# Reading mutations in a nanobody against a Caudoviricetes protein

The target, a coil containing protein from unclassified Caudoviricetes (possibly one domain of it): MKIIEGRIVKPVPLEELKGGDVFLFENDYYMKTIGFVKDVGHLGVVNLETGDRFEMLRSEQVVPVEAELHIK

The starting binder, a nanobody (VHH): QVQLVESGGGSVQAGGSLRLSCAASGNTDSIEVMGWFRQAPGKEREGVAALYTGGGRTYYADSVKGRFTVSLDNAKNTVYLQMNSLKPEDTALYYCAAATYPILGFIRRPSIADYWGQGTQVTVSA

In silico complex, binder last:
């Protein structure tokens, strides 16, 4: 995946993003996932550099990023 | 249910090293993240380091990065905190904590931890 960083925008709660949306959090790029989480009060995310899967609070402040996937 | 027992605290001079241990027992397969928090007198509890069991990924507070290392011995269900180059400001009661969700930002959110140890004292003298 190639991430093209656009204009930096105001942080928003993670719950406002759609599944597949990319965001910056603590200097790493993540994608919001849809589906299975262990706690119904959480939202799923995946680290785009490592593939590690995490959960985050719905209210967690994240910075939305416009991203493109380039397939060779 | 999970129980966490810390050990390895003590007194050292500045520049010294200590290794803390946190042995987990009970339903340890449910643990998704384990980590260390600390609390100095008159201060709020702060996160120090965490390790996510699924991928082995580690995270550190900026104040300890490069000096502290968290690791896991899966066979013993024990997480360690190797503390090198200790400073007087590292003096605190150190707690092991664990959560059953792979929650990102664990060391910034002590309220998310499902289980806590009783703590082990670390004292660093000048």

The target's site lies mainly on strands, which carry Phe25, Asp28, Tyr30, His42, Val45 and the stretch from Asp52 to Leu57. Loops contribute Glu26, Lys38, Thr50 and Glu60. The nanobody meets it with its three binding loops, CDR1, CDR2 and CDR3. Numbering is sequential along each chain and follows no antibody scheme.

Every structure and binding outcome here is computed, and none is measured. Each variant is built on and compared with the working design, the best so far, which is initially the starting binder.

## G55H

Q: True or false: G55H is predicted to cost the binder some of its binding.

A: False; predicted binding is retained. In CDR2, Gly55 only grazes the target's Asp52, whereas histidine rests against Asp52 and Phe54. Meanwhile, binder Ile103 loses contact with target Glu55, which may offset the gain. The mutation is not kept.

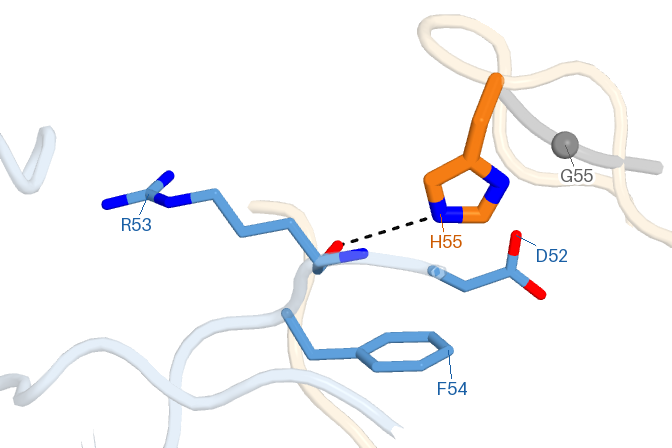
G55H beside target Asp52, Arg53 and Phe54, with the old side chain gray, the new one orange and target residues blue. Dashes in these pictures mark polar contacts in a single prediction; some don't hold up in repeat predictions, and the text doesn't count them.

## Y52L

Q: Does Y52L cost us anything in predicted binding?

A: Yes, binding is lost. Tyr52 in CDR2 lies against the target's Phe54, and the leucine variant cannot be placed reliably. A smaller, branched side chain probably cannot reproduce the contact between aromatic rings. Tyr52 stays.

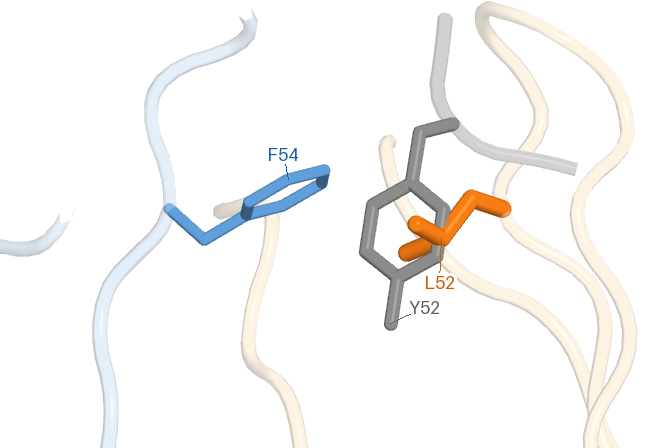
Y52L beside target Phe54.

## I103V

Q: Is the I103V variant predicted to improve on the working design?

A: No, it is a step backward. Ile103 in CDR3 touches the target's His42, Glu55 and Met56; with valine, the modelled arrangement is uncertain. Valine is only one carbon smaller, which suggests that isoleucine's reach matters. Ile103 stays.

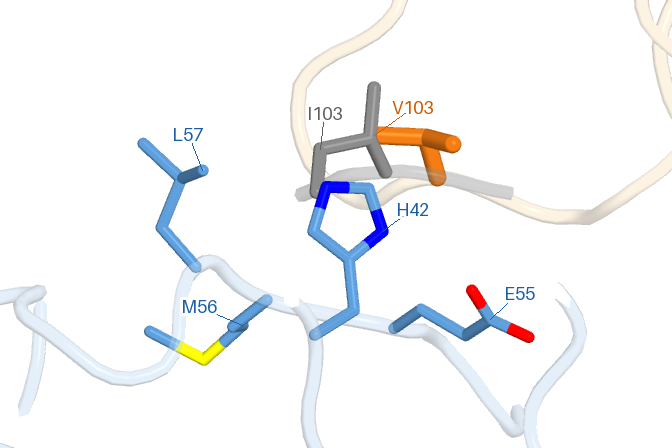
I103V with target His42, Glu55, Met56 and Leu57.

## Y52S and Y59F

Q: Is it correct that Y52S with Y59F outperforms the working design in predicted binding?

A: Incorrect; it underperforms and is dropped. In CDR2, Tyr52 loses the ring that meets target Phe54, and Tyr59, which brushes target Tyr30 and Phe54, loses its hydroxyl. No dependable structure emerges. The loss agrees with Y52L, although Y59F may contribute.

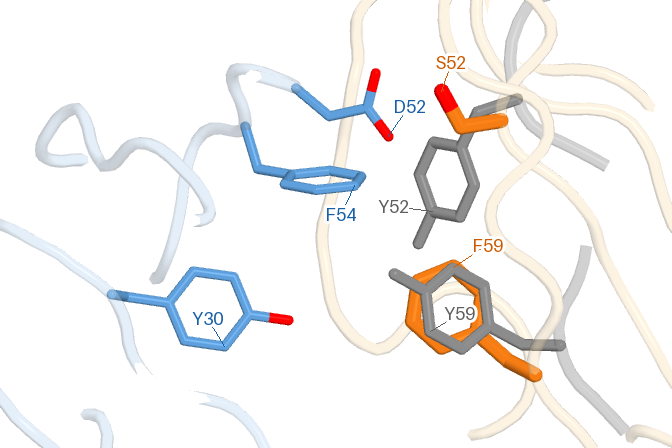
Y52S and Y59F with target Tyr30, Asp52 and Phe54.

## R108K

Q: True or false: R108K would cost the binder some predicted binding.

A: False; binding is retained. At this CDR3 position, both arginine and lysine lie along the target's Glu26 and form a salt bridge, a pairing of opposite charges, with it. Either long, positive side chain seems adequate. With nothing gained, Arg108 stays.

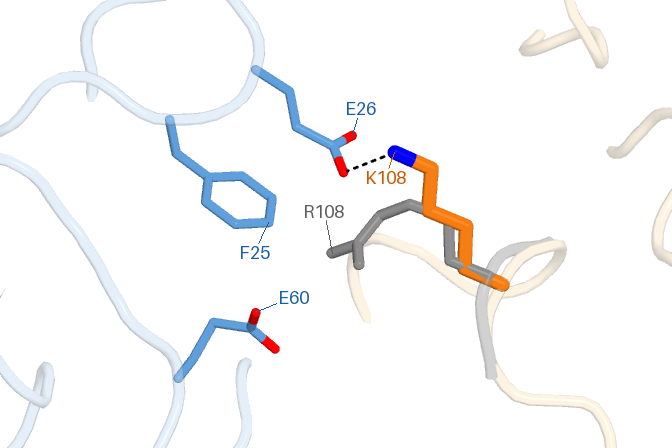
R108K with target Phe25, Glu26 and Glu60.

## Y101E and L104F

Q: Do Y101E and L104F together cost us anything in predicted binding?

A: No apparent cost; binding holds, though the variant's placement is doubtful. In the working design's CDR3, Tyr101 contacts target Lys38, Asp39 and His42. Leu104 nestles among target Phe25, Tyr30, Phe54 and Met56, and its backbone hydrogen-bonds to that of Glu55. Phenylalanine preserves the hydrophobic character, which may explain the tolerance, but the new contacts are unknown. Neither mutation is kept.

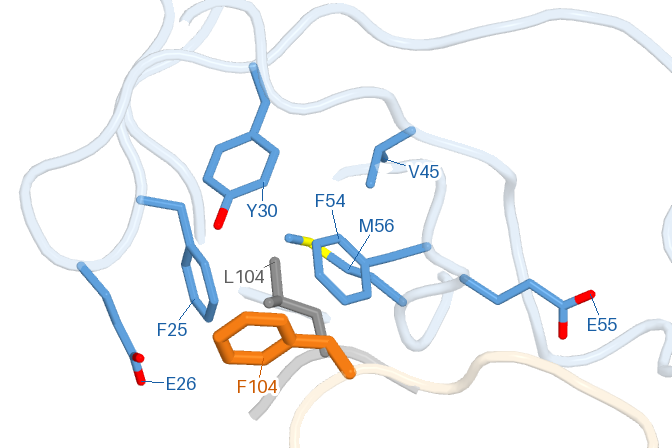
L104F with target Phe25, Tyr30, Phe54 and Met56.

## R57L and P102K

Q: Would you expect R57L with P102K to improve on the working design's binding?

A: Yes, an improvement is predicted. In CDR2, Arg57 only skims target Asp28, Thr50 and Asp52, whereas leucine settles against Phe54. In CDR3, Lys102 keeps proline's contact with target Phe54 and its backbone hydrogen bond with Glu55, adding a salt bridge to Asp52 and a hydrogen bond to the Arg53 backbone. Binder Ile103 trades target Glu55 and Met56 for target Leu57.

Hydrophobic contact and charge pairing could both help, and their shares cannot be separated. This variant becomes the working design.

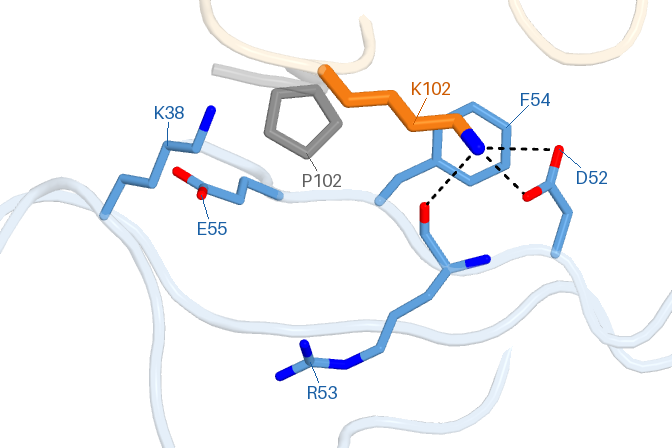
P102K with target Asp52, Arg53, Phe54 and Glu55.

## Y101R and K102P

Q: Is it correct that Y101R with K102P is predicted to outperform the working design?

A: Incorrect; performance is on par. Arg101 replaces tyrosine's contacts with salt bridges to target Asp39 and Glu55 and a hydrogen bond to His42. Restoring proline gives up the bonds to target Asp52 and Arg53, and binder Ile103 leaves target Leu57. The gains and losses may cancel. The working design stands.

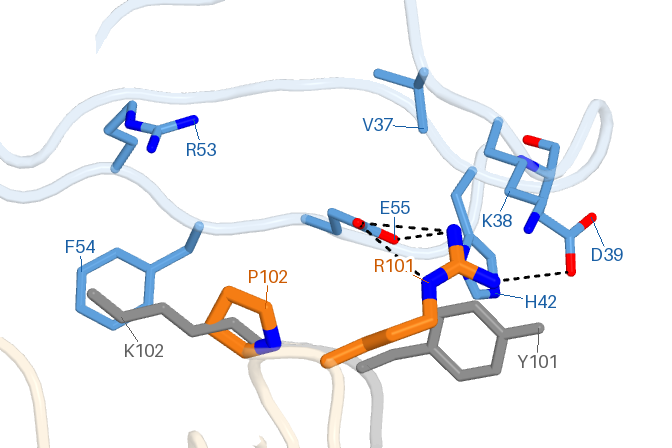
Y101R and K102P with target Asp39, His42, Arg53 and Glu55.

## L57I and L104D

Q: True or false: L57I with L104D would cost the binder some predicted binding.

A: True, much binding is lost, and no trustworthy arrangement is found. Isoleucine reshapes the CDR2 contact with target Phe54, while aspartate brings a charge to the hydrophobic patch of target Phe25, Tyr30, Phe54 and Met56. Burying charge is costly, so L104D is the likelier cause, though it is not tested alone. Both leucines stay.

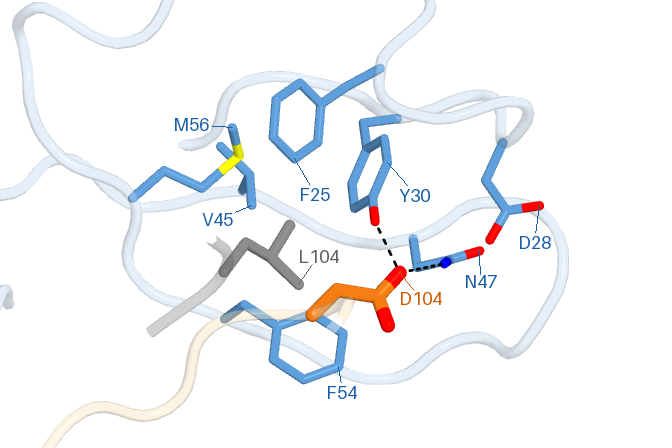
L104D with target Phe25, Tyr30, Phe54 and Met56.

## T100Y, I103V and G105H

Q: Do T100Y, I103V and G105H cost us anything in predicted binding?

A: Yes, a great deal, and the variant is discarded. In CDR3, Thr100 and Gly105 lie just within reach of target Lys38 and Phe25, respectively, while Ile103 meets target His42 and Leu57. The variant has no reliable placement. I103V is unfavorable alone in the starting binder, and the added rings may crowd the loop.

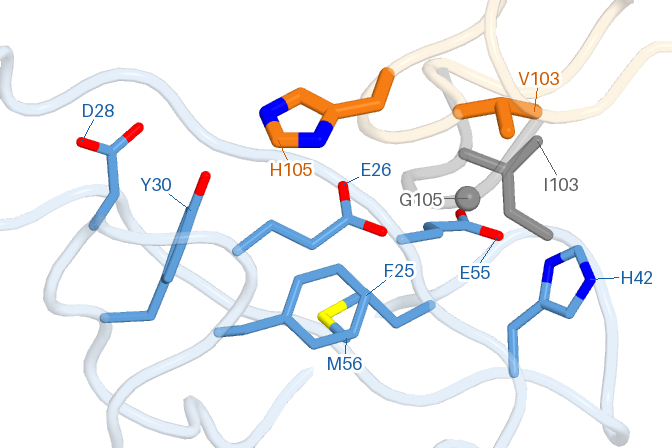
I103V and G105H with target Phe25, His42, Glu55 and Met56.

## L104N and R108Q

Q: Is L104N with R108Q predicted to be an improvement on the working design?

A: No, it is a long step backward, with the new contacts unresolved. Asparagine offers a polar amide to the target's hydrophobic patch, and glutamine lacks the charge that pairs with target Glu26. Either could be damaging, and neither is kept.

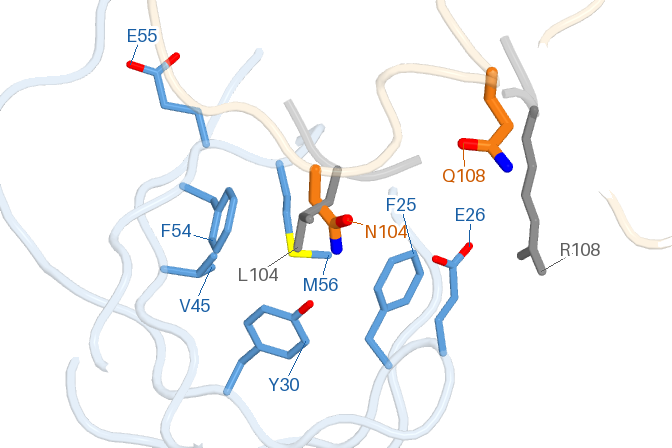
L104N and R108Q with target Phe25, Glu26, Tyr30 and Met56.

## Y59F, I103T and L104R

Q: Is it correct that Y59F, I103T and L104R together outperform the working design in predicted binding?

A: Incorrect; the variant underperforms by far and is dropped. Binder Tyr59 now touches target Glu26 and hydrogen-bonds to Tyr30, a bond phenylalanine's side chain cannot make. Thr103 is shorter and more polar than isoleucine, and Arg104 brings charge to the hydrophobic patch. All are plausible causes, but the structure is too uncertain to distinguish them.

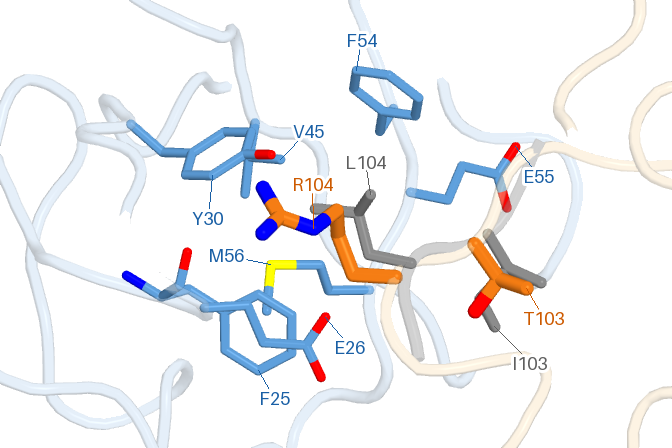
L104R and I103T, laid onto the earlier design's pose, with target Phe25, Tyr30, Phe54 and Met56.

## E32Y and K102P

Q: True or false: E32Y with K102P would cost the binder some predicted binding.

A: True, binding is lost. Glu32 in CDR1 forms a salt bridge with target Lys38 in the starting binder but only grazes it now. Tyrosine removes that negative charge, and proline removes Lys102's pairing with target Asp52. Weaker charge matching may be responsible, though the variant cannot be positioned with confidence. Neither mutation is kept.

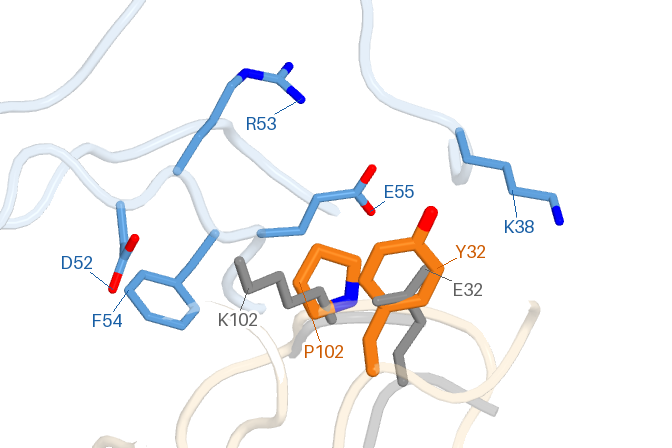
E32Y and K102P with target Lys38, Asp52, Phe54 and Glu55.

## Y101P and L104Y

Q: Do Y101P and L104Y cost us anything in predicted binding?

A: Yes, the loss is large, and the variant is set aside without a dependable structure. Proline removes the ring facing target Lys38, Asp39 and His42 and constrains the CDR3 backbone. Tyrosine adds bulk and a hydroxyl at the hydrophobic patch. Since the L104F variant holds level, the hydroxyl or the proline seems likelier to blame than ring size.

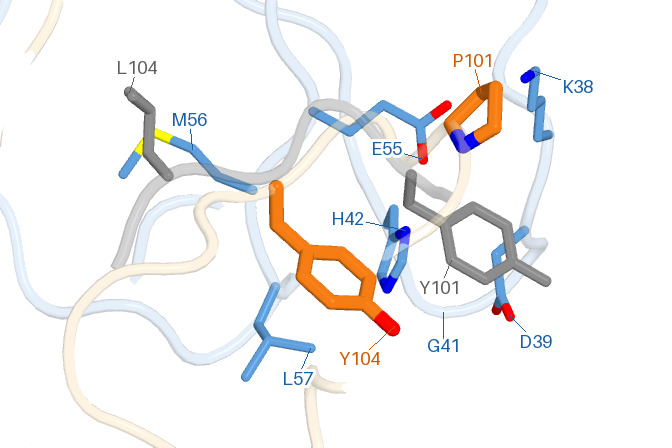
Y101P and L104Y, laid onto the earlier design's pose, with target Lys38, Asp39, His42 and Met56.

## G54D, K102P and S111E

Q: Would you expect G54D, K102P and S111E together to improve binding?

A: No, a large step backward is predicted, and the working design stands. Neither Gly54 in CDR2 nor Ser111 in CDR3 steadily touches the target, and the variant's placement is unclear, so contacts explain little beyond losing Lys102's bonds. Adding acids while removing a lysine probably suits this acid-rich site poorly.

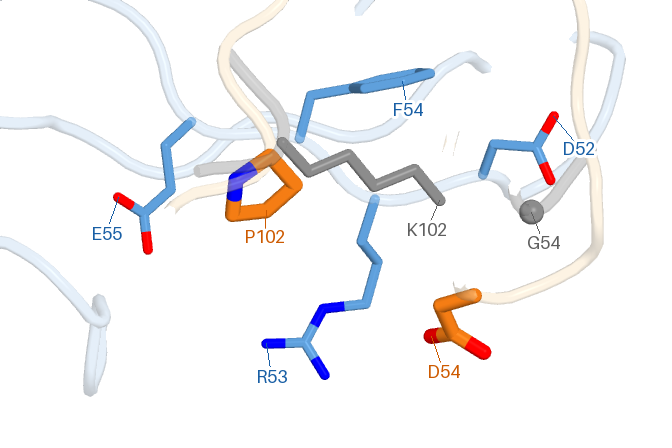
G54D and K102P with target Asp52, Arg53, Phe54 and Glu55.

## Y59R

Q: Is it correct that the Y59R variant outperforms the working design in predicted binding?

A: Correct, and by a wide margin. Arginine keeps tyrosine's contact with target Glu26 and its hydrogen bond to Tyr30, and adds salt bridges to Glu26 and Asp28. Binder Ile103 also regains contact with target Glu55. This mutation alone earns the credit, probably by supplying charge while preserving the existing interactions. The variant becomes the working design.

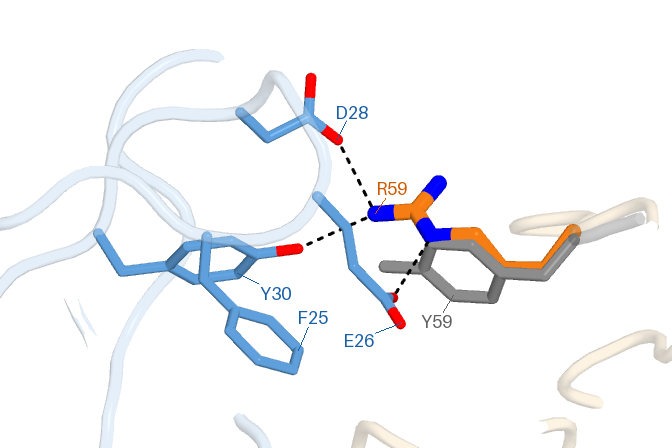
Y59R with target Phe25, Glu26, Asp28 and Tyr30.

## G55H, Y101V and I112Y

Q: True or false: G55H, Y101V and I112Y would cost the binder some predicted binding.

A: False; it gains binding. Where glycine only skims target Asp52, His55 rests against Thr50 and Asp52 and makes a backbone hydrogen bond to the latter. Val101 keeps target Lys38 and gains Glu55, giving up His42 and Asp39, including a hydrogen bond to Asp39. In CDR3, Tyr112 brushes target Leu57 and Glu60, where isoleucine has no steady contact.

Elsewhere, binder Lys102 loses its bond to target Arg53, and binder Ile103 and Arg109 leave target Leu57. G55H alone makes little difference in the starting binder, so no single mutation can be credited. All three are carried forward.

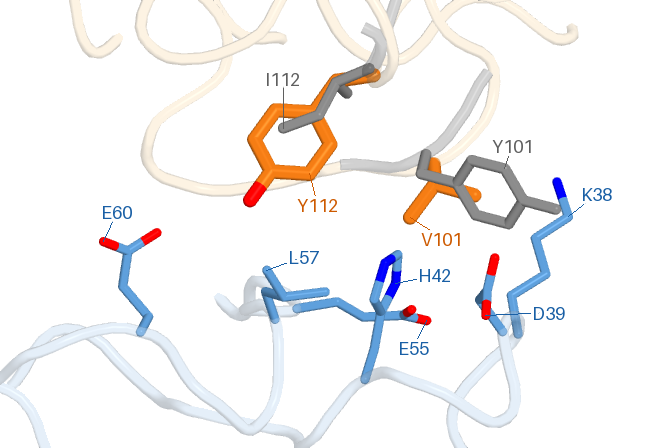
Y101V and I112Y with target Lys38, Asp39, His42, Glu55, Leu57 and Glu60.

## What the target wants from a binder

The best design carries G55H, R57L, Y59R, Y101V, P102K and I112Y. It is predicted to bind far better than the start, with a confidently modelled interface.

Its sequence: QVQLVESGGGSVQAGGSLRLSCAASGNTDSIEVMGWFRQAPGKEREGVAALYTGHGLTRYADSVKGRFTVSLDNAKNTVYLQMNSLKPEDTALYYCAAATVKILGFIRRPSYADYWGQGTQVTVSA

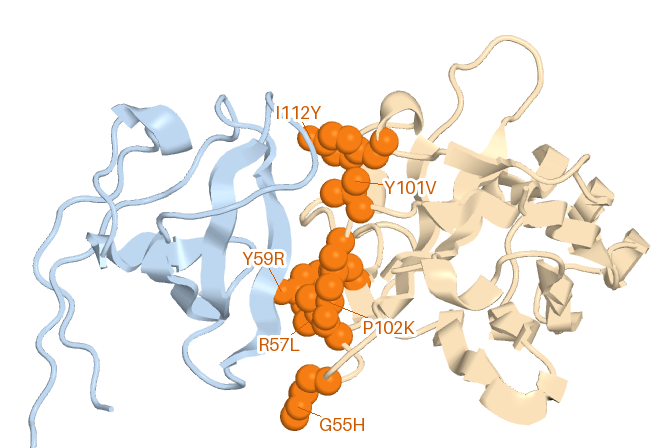
The final complex, with the target pale blue, the binder pale orange and side chains that differ from the start as orange spheres.

The predictions favor a hydrophobic center. Binder Leu104 fits among target Phe25, Tyr30, Phe54 and Met56, while binder Ile103 meets His42 and Met56. Binder Tyr52 and Leu57 cover target Phe54, and the backbone at binder positions 102 and 104 hydrogen-bonds to target Glu55.

Around that center, they favor long, positive side chains facing the target's acids. The clearest case is binder Arg59, opposite Glu26 and Asp28. Binder Lys102 pairs with Asp52, and binder Arg108 with Glu26 and Glu60; lysine does about as well at 108 in the starting binder. Binder position 101 appears more permissive, with tyrosine, arginine and valine all finding contacts.

The predictions argue against removing the ring at binder position 52 or shortening Ile103. They also disfavor polar or charged residues at 104, proline at 101 and a shift toward negative charge at 54, 102 and 111, although these warnings rest on variants with several mutations.